Target, a zinc-dependent peptidase from Ferroglobus: MIVKISVVRADEKIVEKAVEKLENIYPFLDFEIVKENLPIERAYDSFRDQYVASKIVRMGANGYFKVIVTSVDLYENPLNFVFGLAIPLLRTAVVSYFRLVGENLILRLEKEIMHELGHLFGLDHCNNHCVMRFSNSVYEVDLKPVRFCEKCYSLILRFLENFP

Starting binder, an 83-residue minibinder: DDDDDDDDDDEAYRRFFKLSSRMADRFLRIMDDDDDDDDEKEALLEDLEELREFIETFPPSMAMLKAIYLYSYDIFLEIIQEK

Predicted structure:
């Protein structure tokens, strides 16, 4: 499965490290990293000092499976912030590491990329020990694994059968 | 004869993803060409409505996934109607 990783207002080296680790976990994923100059200033909300996640997804969507990675702070109503947002019919998601910074940045970014990609592959949130657990704090991100549970992984394999 | 329901589910998944793939191809063409091809836009809207009908058939056990796809449908529709 080829997935585009679009670097937008983000450190390319941070993104490369996270993506390399994900490919080592799931070799069926083939990530293609590209630098994109999306006009995300159009998604900026000056009152919040944040960017609207769905607007960034809309800007980057082009029909390919894609995860946009950024360093800017995201929100999506009615939530005060999000780590990421997937819009499955656009096959595009956005992930921000703005709130993930710290010693565990790379691992946290891995988990959030994989989480949103799971949504693009048709997965729901999961209550198992699984990357698909819902997380609304860095603490919760740190508690979940980077891997899919067996149930979610078997659903991914079924999804992949429809994309030879 | 085990898993007859699985065979029906496979056909439903194939139709869903085939339709989703066709929509993505049409969307790519509309966004790249920047032309006002009303026929291509109308075909995409028809595909989108067919896809919504599939989403409405999601069982109660898939309620969160259904909500994610309905939100995705709303966003996709808004983009197409702005073009």

The site on the target includes a largely nonpolar stretch from L85 to L90, with R58 and R91 nearby, a loop around D124, and the C-terminal region around F159 and F163. The binder faces it mainly with helices 1 and 3. Each step alters the parent sequence, meaning the best design so far, and is compared with it. All structures and binding effects here are computed, not measured, and may be mistaken.

## Step 1: A24S and E78D

Swapping A24S in helix 1 and E78D in helix 3 is predicted to weaken binding. S24 keeps the alanine's packing against target R91 and adds a hydrogen bond to it. The shorter D78, however, hardly reaches target R58, with which E78 forms a salt bridge. That loss may contribute, but the two swaps are not separated. Neither is kept.

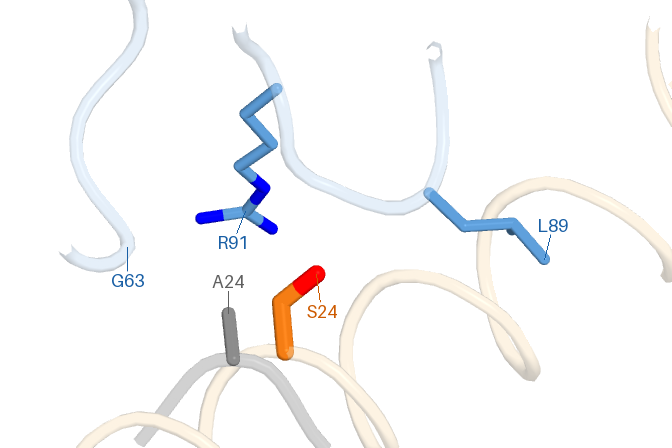
A24S near target G63, L89 and R91, with the old side chain gray, the new one orange and target residues blue. In every panel, a dashed line is a polar contact in that particular model; the description keeps to bonds found in a majority of the models.

## Step 2: F17R and I68T

With F17R and I68T, the binder is far less likely to bind, by the model. In the parent sequence, F17 of helix 1 rests on target F159, N162 and F163, and I68 of helix 3 on target P88. The variant has no reliable placement. A charged arginine plausibly suits the aromatic patch poorly, though both swaps add polarity and either could be responsible.

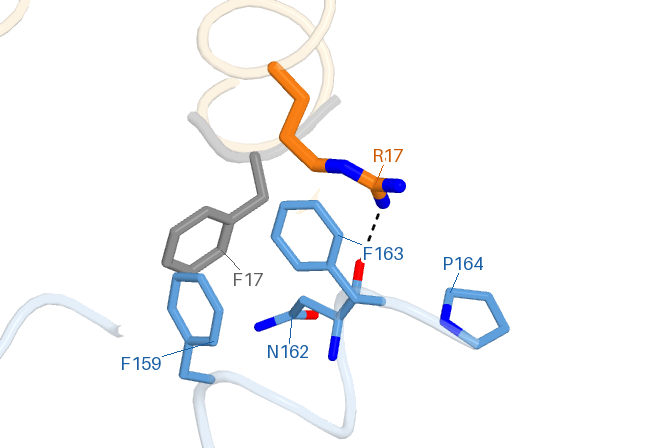
F17R beside target F159, N162, F163 and P164.

## Step 3: R14E and M64F

The pair R14E and M64F weakens predicted binding. In helix 1, E14 packs against target N162, which R14 only grazes. In helix 3, F64 extends the methionine's contact with target H125 to D124. Further along, binder S72 loses its packing on target I87 and its hydrogen bond to the L89 backbone, which may outweigh the local gains.

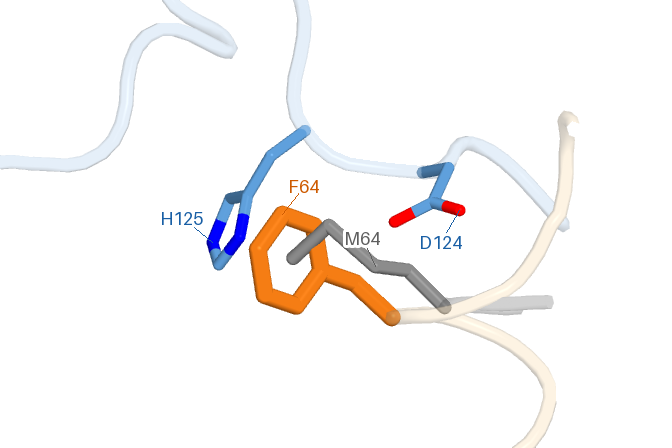
M64F beside target D124 and H125.

## Step 4: S20A and Y69F

Predicted binding falls steeply with S20A and Y69F. Each swap removes a hydroxyl, one from a helix 1 serine that only brushes target R91, the other from a helix 3 tyrosine lying on target P88 and L89. The model cannot place the variant with confidence, and the old contacts do not explain so large an effect.

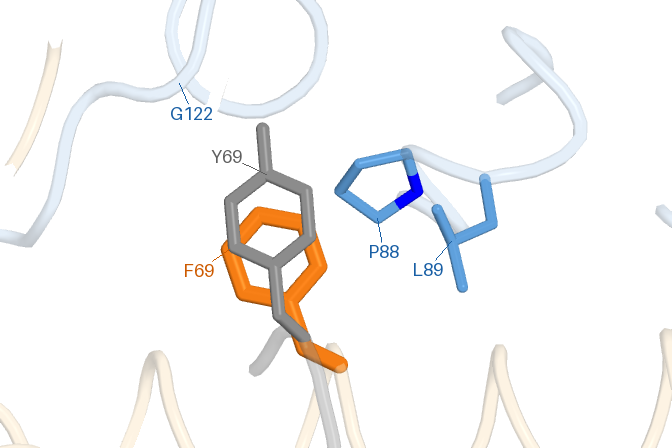
Y69F near target P88, L89 and G122.

## Step 5: M64L and Y69N

M64L with Y69N, both in helix 3, leaves the binder much less likely to bind, by the model, and without a dependable pose. Leucine preserves the nonpolar character of M64, which touches target H125. Asparagine replaces the ring covering target P88 and L89 with a small polar group, making it the likelier cause, although it is not tested alone.

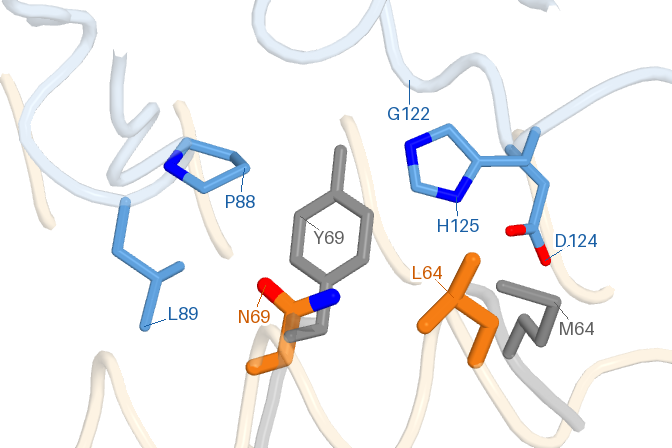
M64L and Y69N with target P88, L89, G122, D124 and H125.

## Step 6: I75L and E78D

The helix 3 swaps I75L and E78D leave predicted binding about the same. Position 75 keeps target I87 and trades R58 for L85, while D78 gives up the R58 salt bridge. The binder shifts, gaining contacts such as its L28 with target A61 and losing others, such as its L51 with target L89. The salt bridge appears dispensable in this pose. The parent sequence stands.

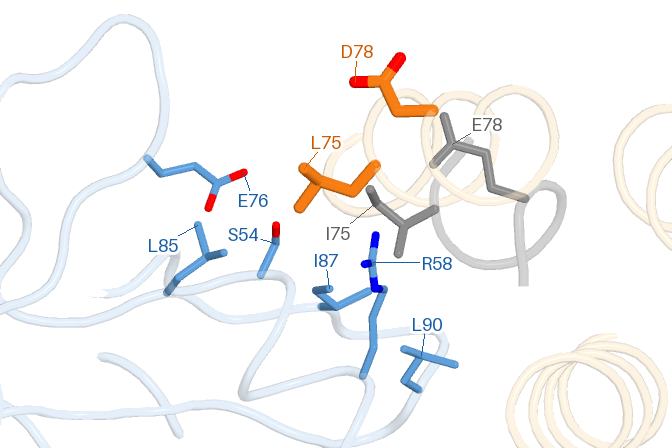
I75L and E78D among target S54, R58, E76, L85, I87 and L90.

## Step 7: M62D and F76R

Combining M62D and F76R is predicted to weaken binding severely, and no trustworthy pose emerges. Binder M62, in a loop, has only marginal contact with target D124, whereas F76 in helix 3 packs against target L89 and L90. An arginine against those leucines would be costly to bury, and an aspartate could repel D124. Either may account for the result.

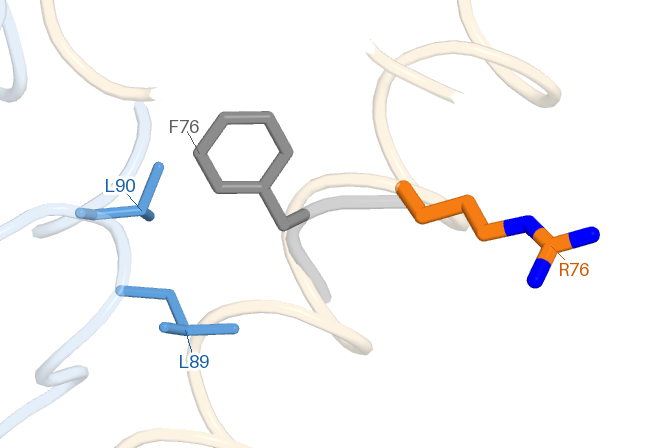
F76R near target L89 and L90, with the variant laid onto the earlier design's pose.

## Step 8: L28K

L28K in helix 1 makes the binder about as likely to bind as before, by the model. The leucine has little contact with target N62 and Y64. The lysine packs on target G63 and Y64 but brings a positive charge close to target R91. Packing and repulsion may cancel, and L28 stays.

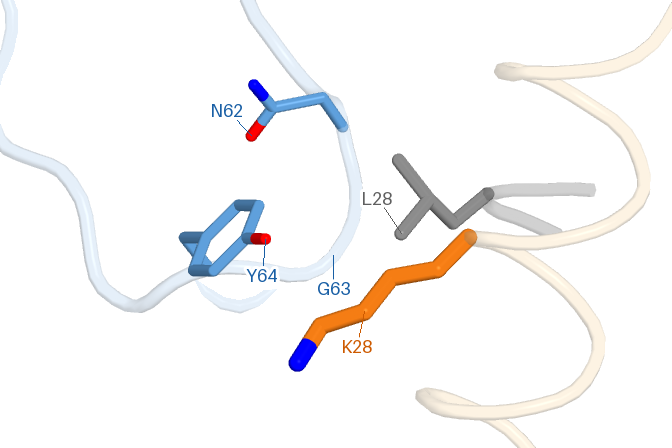
L28K beside target N62, G63 and Y64.

## Step 9: F17S and L65V

A large loss of predicted binding follows F17S and L65V, and the placement becomes uncertain. Serine is too small to cover target F159, N162 and F163 as the phenyl ring does. In helix 3, L65 packs on target D124 and hydrogen bonds to it through its own backbone, and valine is shorter and less suited to a helix. Both swaps could contribute.

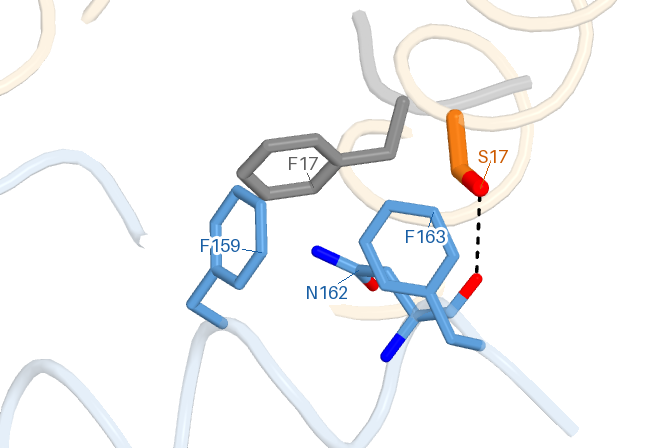
F17S facing target F159, N162 and F163.

## Step 10: F17A and Y69F

By the model, F17A with Y69F is less likely to bind. A17 retains only target F163 from the phenylalanine's patch, and F69 keeps target L89 but leaves P88. Binder S72 also loses its contacts with target I87 and the L89 backbone. This is another setback involving the ring at position 17, suggesting that its coverage matters. The parent sequence remains the starting binder.

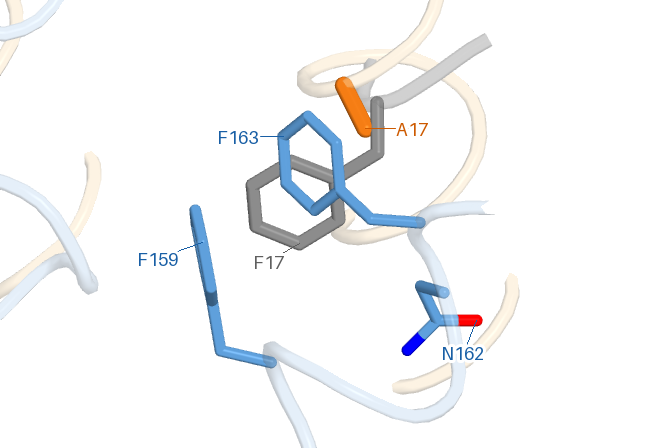
F17A facing target F159, N162 and F163.

## Step 11: M64S and I68T

Together, M64S and I68T are predicted to strengthen binding. S64 exchanges the methionine's packing on target H125 for a hydrogen bond to target D124. T68 still packs on target P88, and binder M23 gains contact with target L89. Small hydroxyl-bearing residues seem to suit this polar loop, though neither swap can be credited alone. Since threonine is accepted here, F17R becomes the stronger suspect in step 2. Both swaps enter the parent sequence.

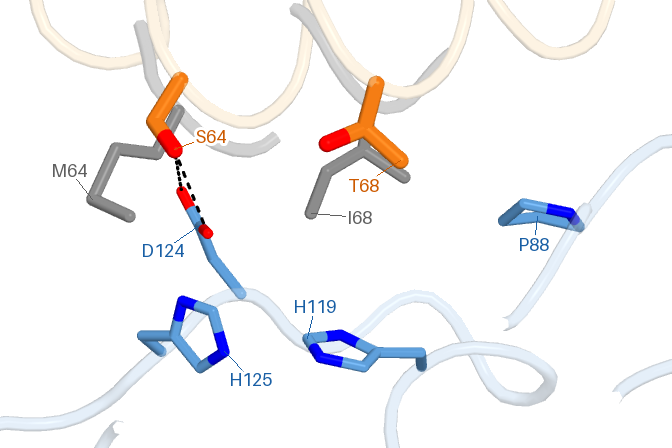
I68T and M64S with target P88, H119, D124 and H125.

## Step 12: S21K and A24L

Adding S21K and A24L in helix 1 makes the design more likely to bind, by the model. K21 loses the serine's hydrogen bond to target R91, while L24 reaches target L90 as well as R91. The pose shifts, so that binder D6 forms a salt bridge with target R158 and binder D10 hydrogen bonds to target N162. Binder S64 and L65 lose their earlier bonds to target D124. The added nonpolar packing and new helix 1 contacts may outweigh these losses. Both swaps are carried forward.

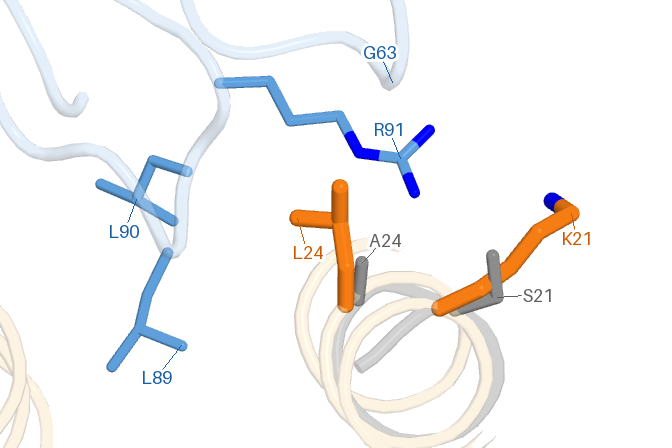
A24L and S21K near target G63, L89, L90 and R91, with the old binder laid onto the new pose.

## Step 13: I79M

I79M, late in helix 3, produces no clear change in predicted binding. The isoleucine packs on target R58, and the longer methionine also reaches target S54 and L90. The wider contact brings no evident benefit, perhaps because a flexible side chain pays a price for being held still. I79 is retained.

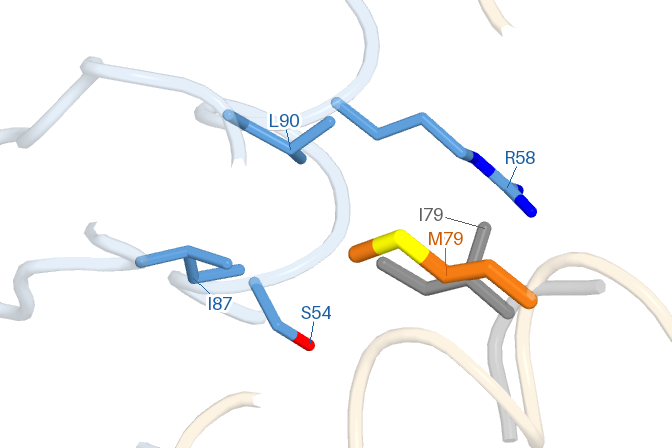
I79M among target S54, R58, I87 and L90.

## Step 14: F76V

The single swap F76V is predicted to strengthen binding. Valine packs on the same target residues as phenylalanine, L89 and L90, and binder S72 loses its contact with target I87, so the contacts alone do not explain the gain. A compact nonpolar group may fit the leucines more easily, which would also agree with the poor result involving arginine in step 7. V76 joins the parent sequence.

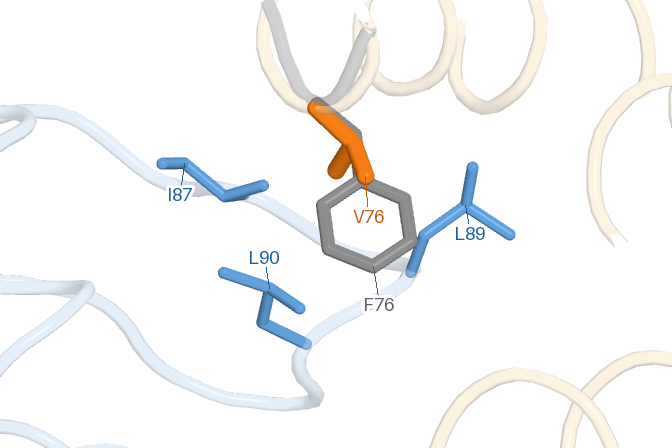
F76V beside target I87, L89 and L90.

## Step 15: F17S and K21H

With F17S and K21H, the model rates the design less likely to bind. H21 gains a hydrogen bond to target R91, but S17 only skims the surface that F17 covers, now target F159, N162, F163 and P164. Binder S64 also trades its bonds to the target's G122 and D124 backbone for one to the D124 side chain. Loss of the ring is again the probable cause, and the swaps are dropped.

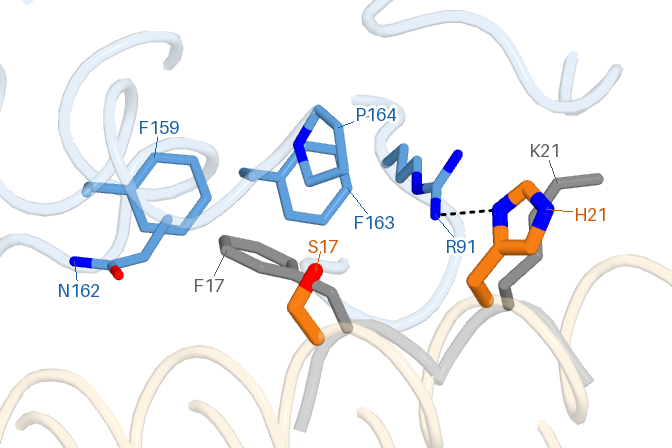
F17S and K21H with target R91, F159, N162, F163 and P164.

## Step 16: Y69F

On its own, Y69F leaves predicted binding essentially level. The ring stays on target P88 and L89 and adds F159, while the tyrosine's hydrogen bond to the target L120 backbone disappears. Binder T68 gains one to the target G122 backbone. The hydroxyl thus seems optional here, although steps 4 and 10 involve a different parent sequence and partner swaps. Y69 stays.

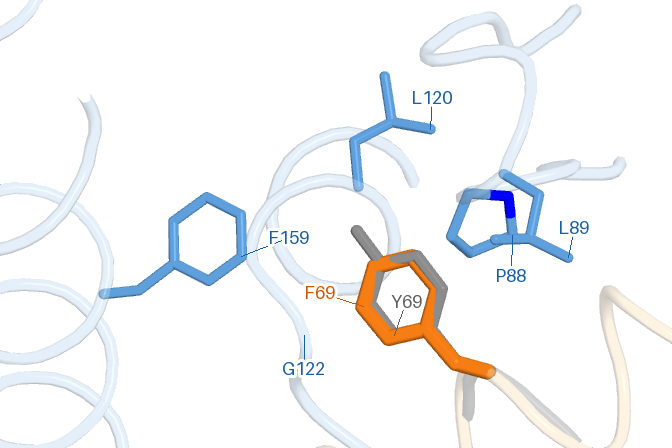
Y69F among target P88, L89, L120, G122 and F159.

## Step 17: Y69F and Q81L

Y69F paired with Q81L is neither clearly more nor less likely to bind, by the model. F69 and T68 behave as in step 16. Position 81, near the end of helix 3, makes no lasting contact with the target as either glutamine or leucine, which probably explains why it adds nothing. The parent sequence is unchanged.

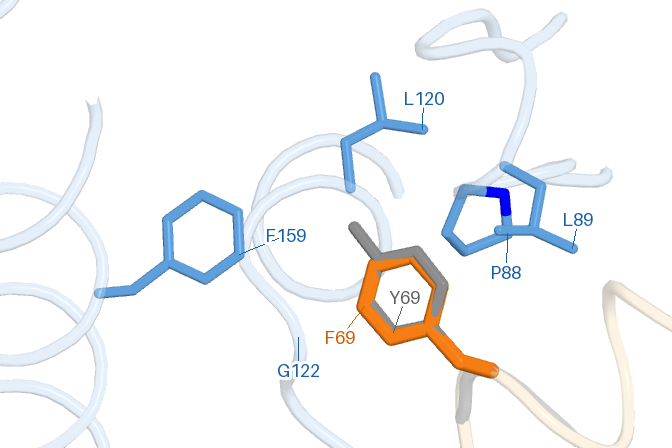
Y69F, from the variant with Q81L, among target P88, L89, L120, G122 and F159.

## The resulting design

The best design comes from step 14 and carries S21K, A24L, M64S, I68T and F76V. It has a confidently modelled interface and is far more likely to bind than the starting binder, by the model.

Final sequence: DDDDDDDDDDEAYRRFFKLSKRMLDRFLRIMDDDDDDDDEKEALLEDLEELREFIETFPPSMASLKATYLYSYDIVLEIIQEK

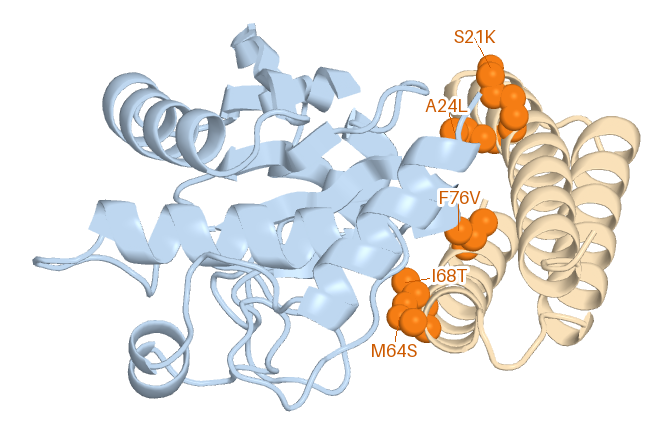
The whole final complex, with the target pale blue, the binder pale orange and side chains that differ from the start as orange spheres.

## What the target wants

The predictions favor nonpolar cover for target P88, L89 and L90. Binder M23, L24, F27 and L51 supply it together with a compact valine at 76 and an aromatic ring at 69, either tyrosine or phenylalanine in the final design. Binder S72 adds a hydrogen bond to the target L89 backbone.

At the target's C-terminal patch, the predictions favor phenylalanine at binder position 17, with Y13 alongside and the acidic D6 and D10 paired with target R158. Along the target loop from G122 to D124, they favor the small polar pair S64 and T68, which hydrogen bond to its backbone.

The changes to avoid are small or charged residues at 17, arginine at 76 and asparagine at 69, although each is seen only alongside another swap. Extra contact at binder positions 28 and 79 brings no predicted gain, nor does leucine at 81.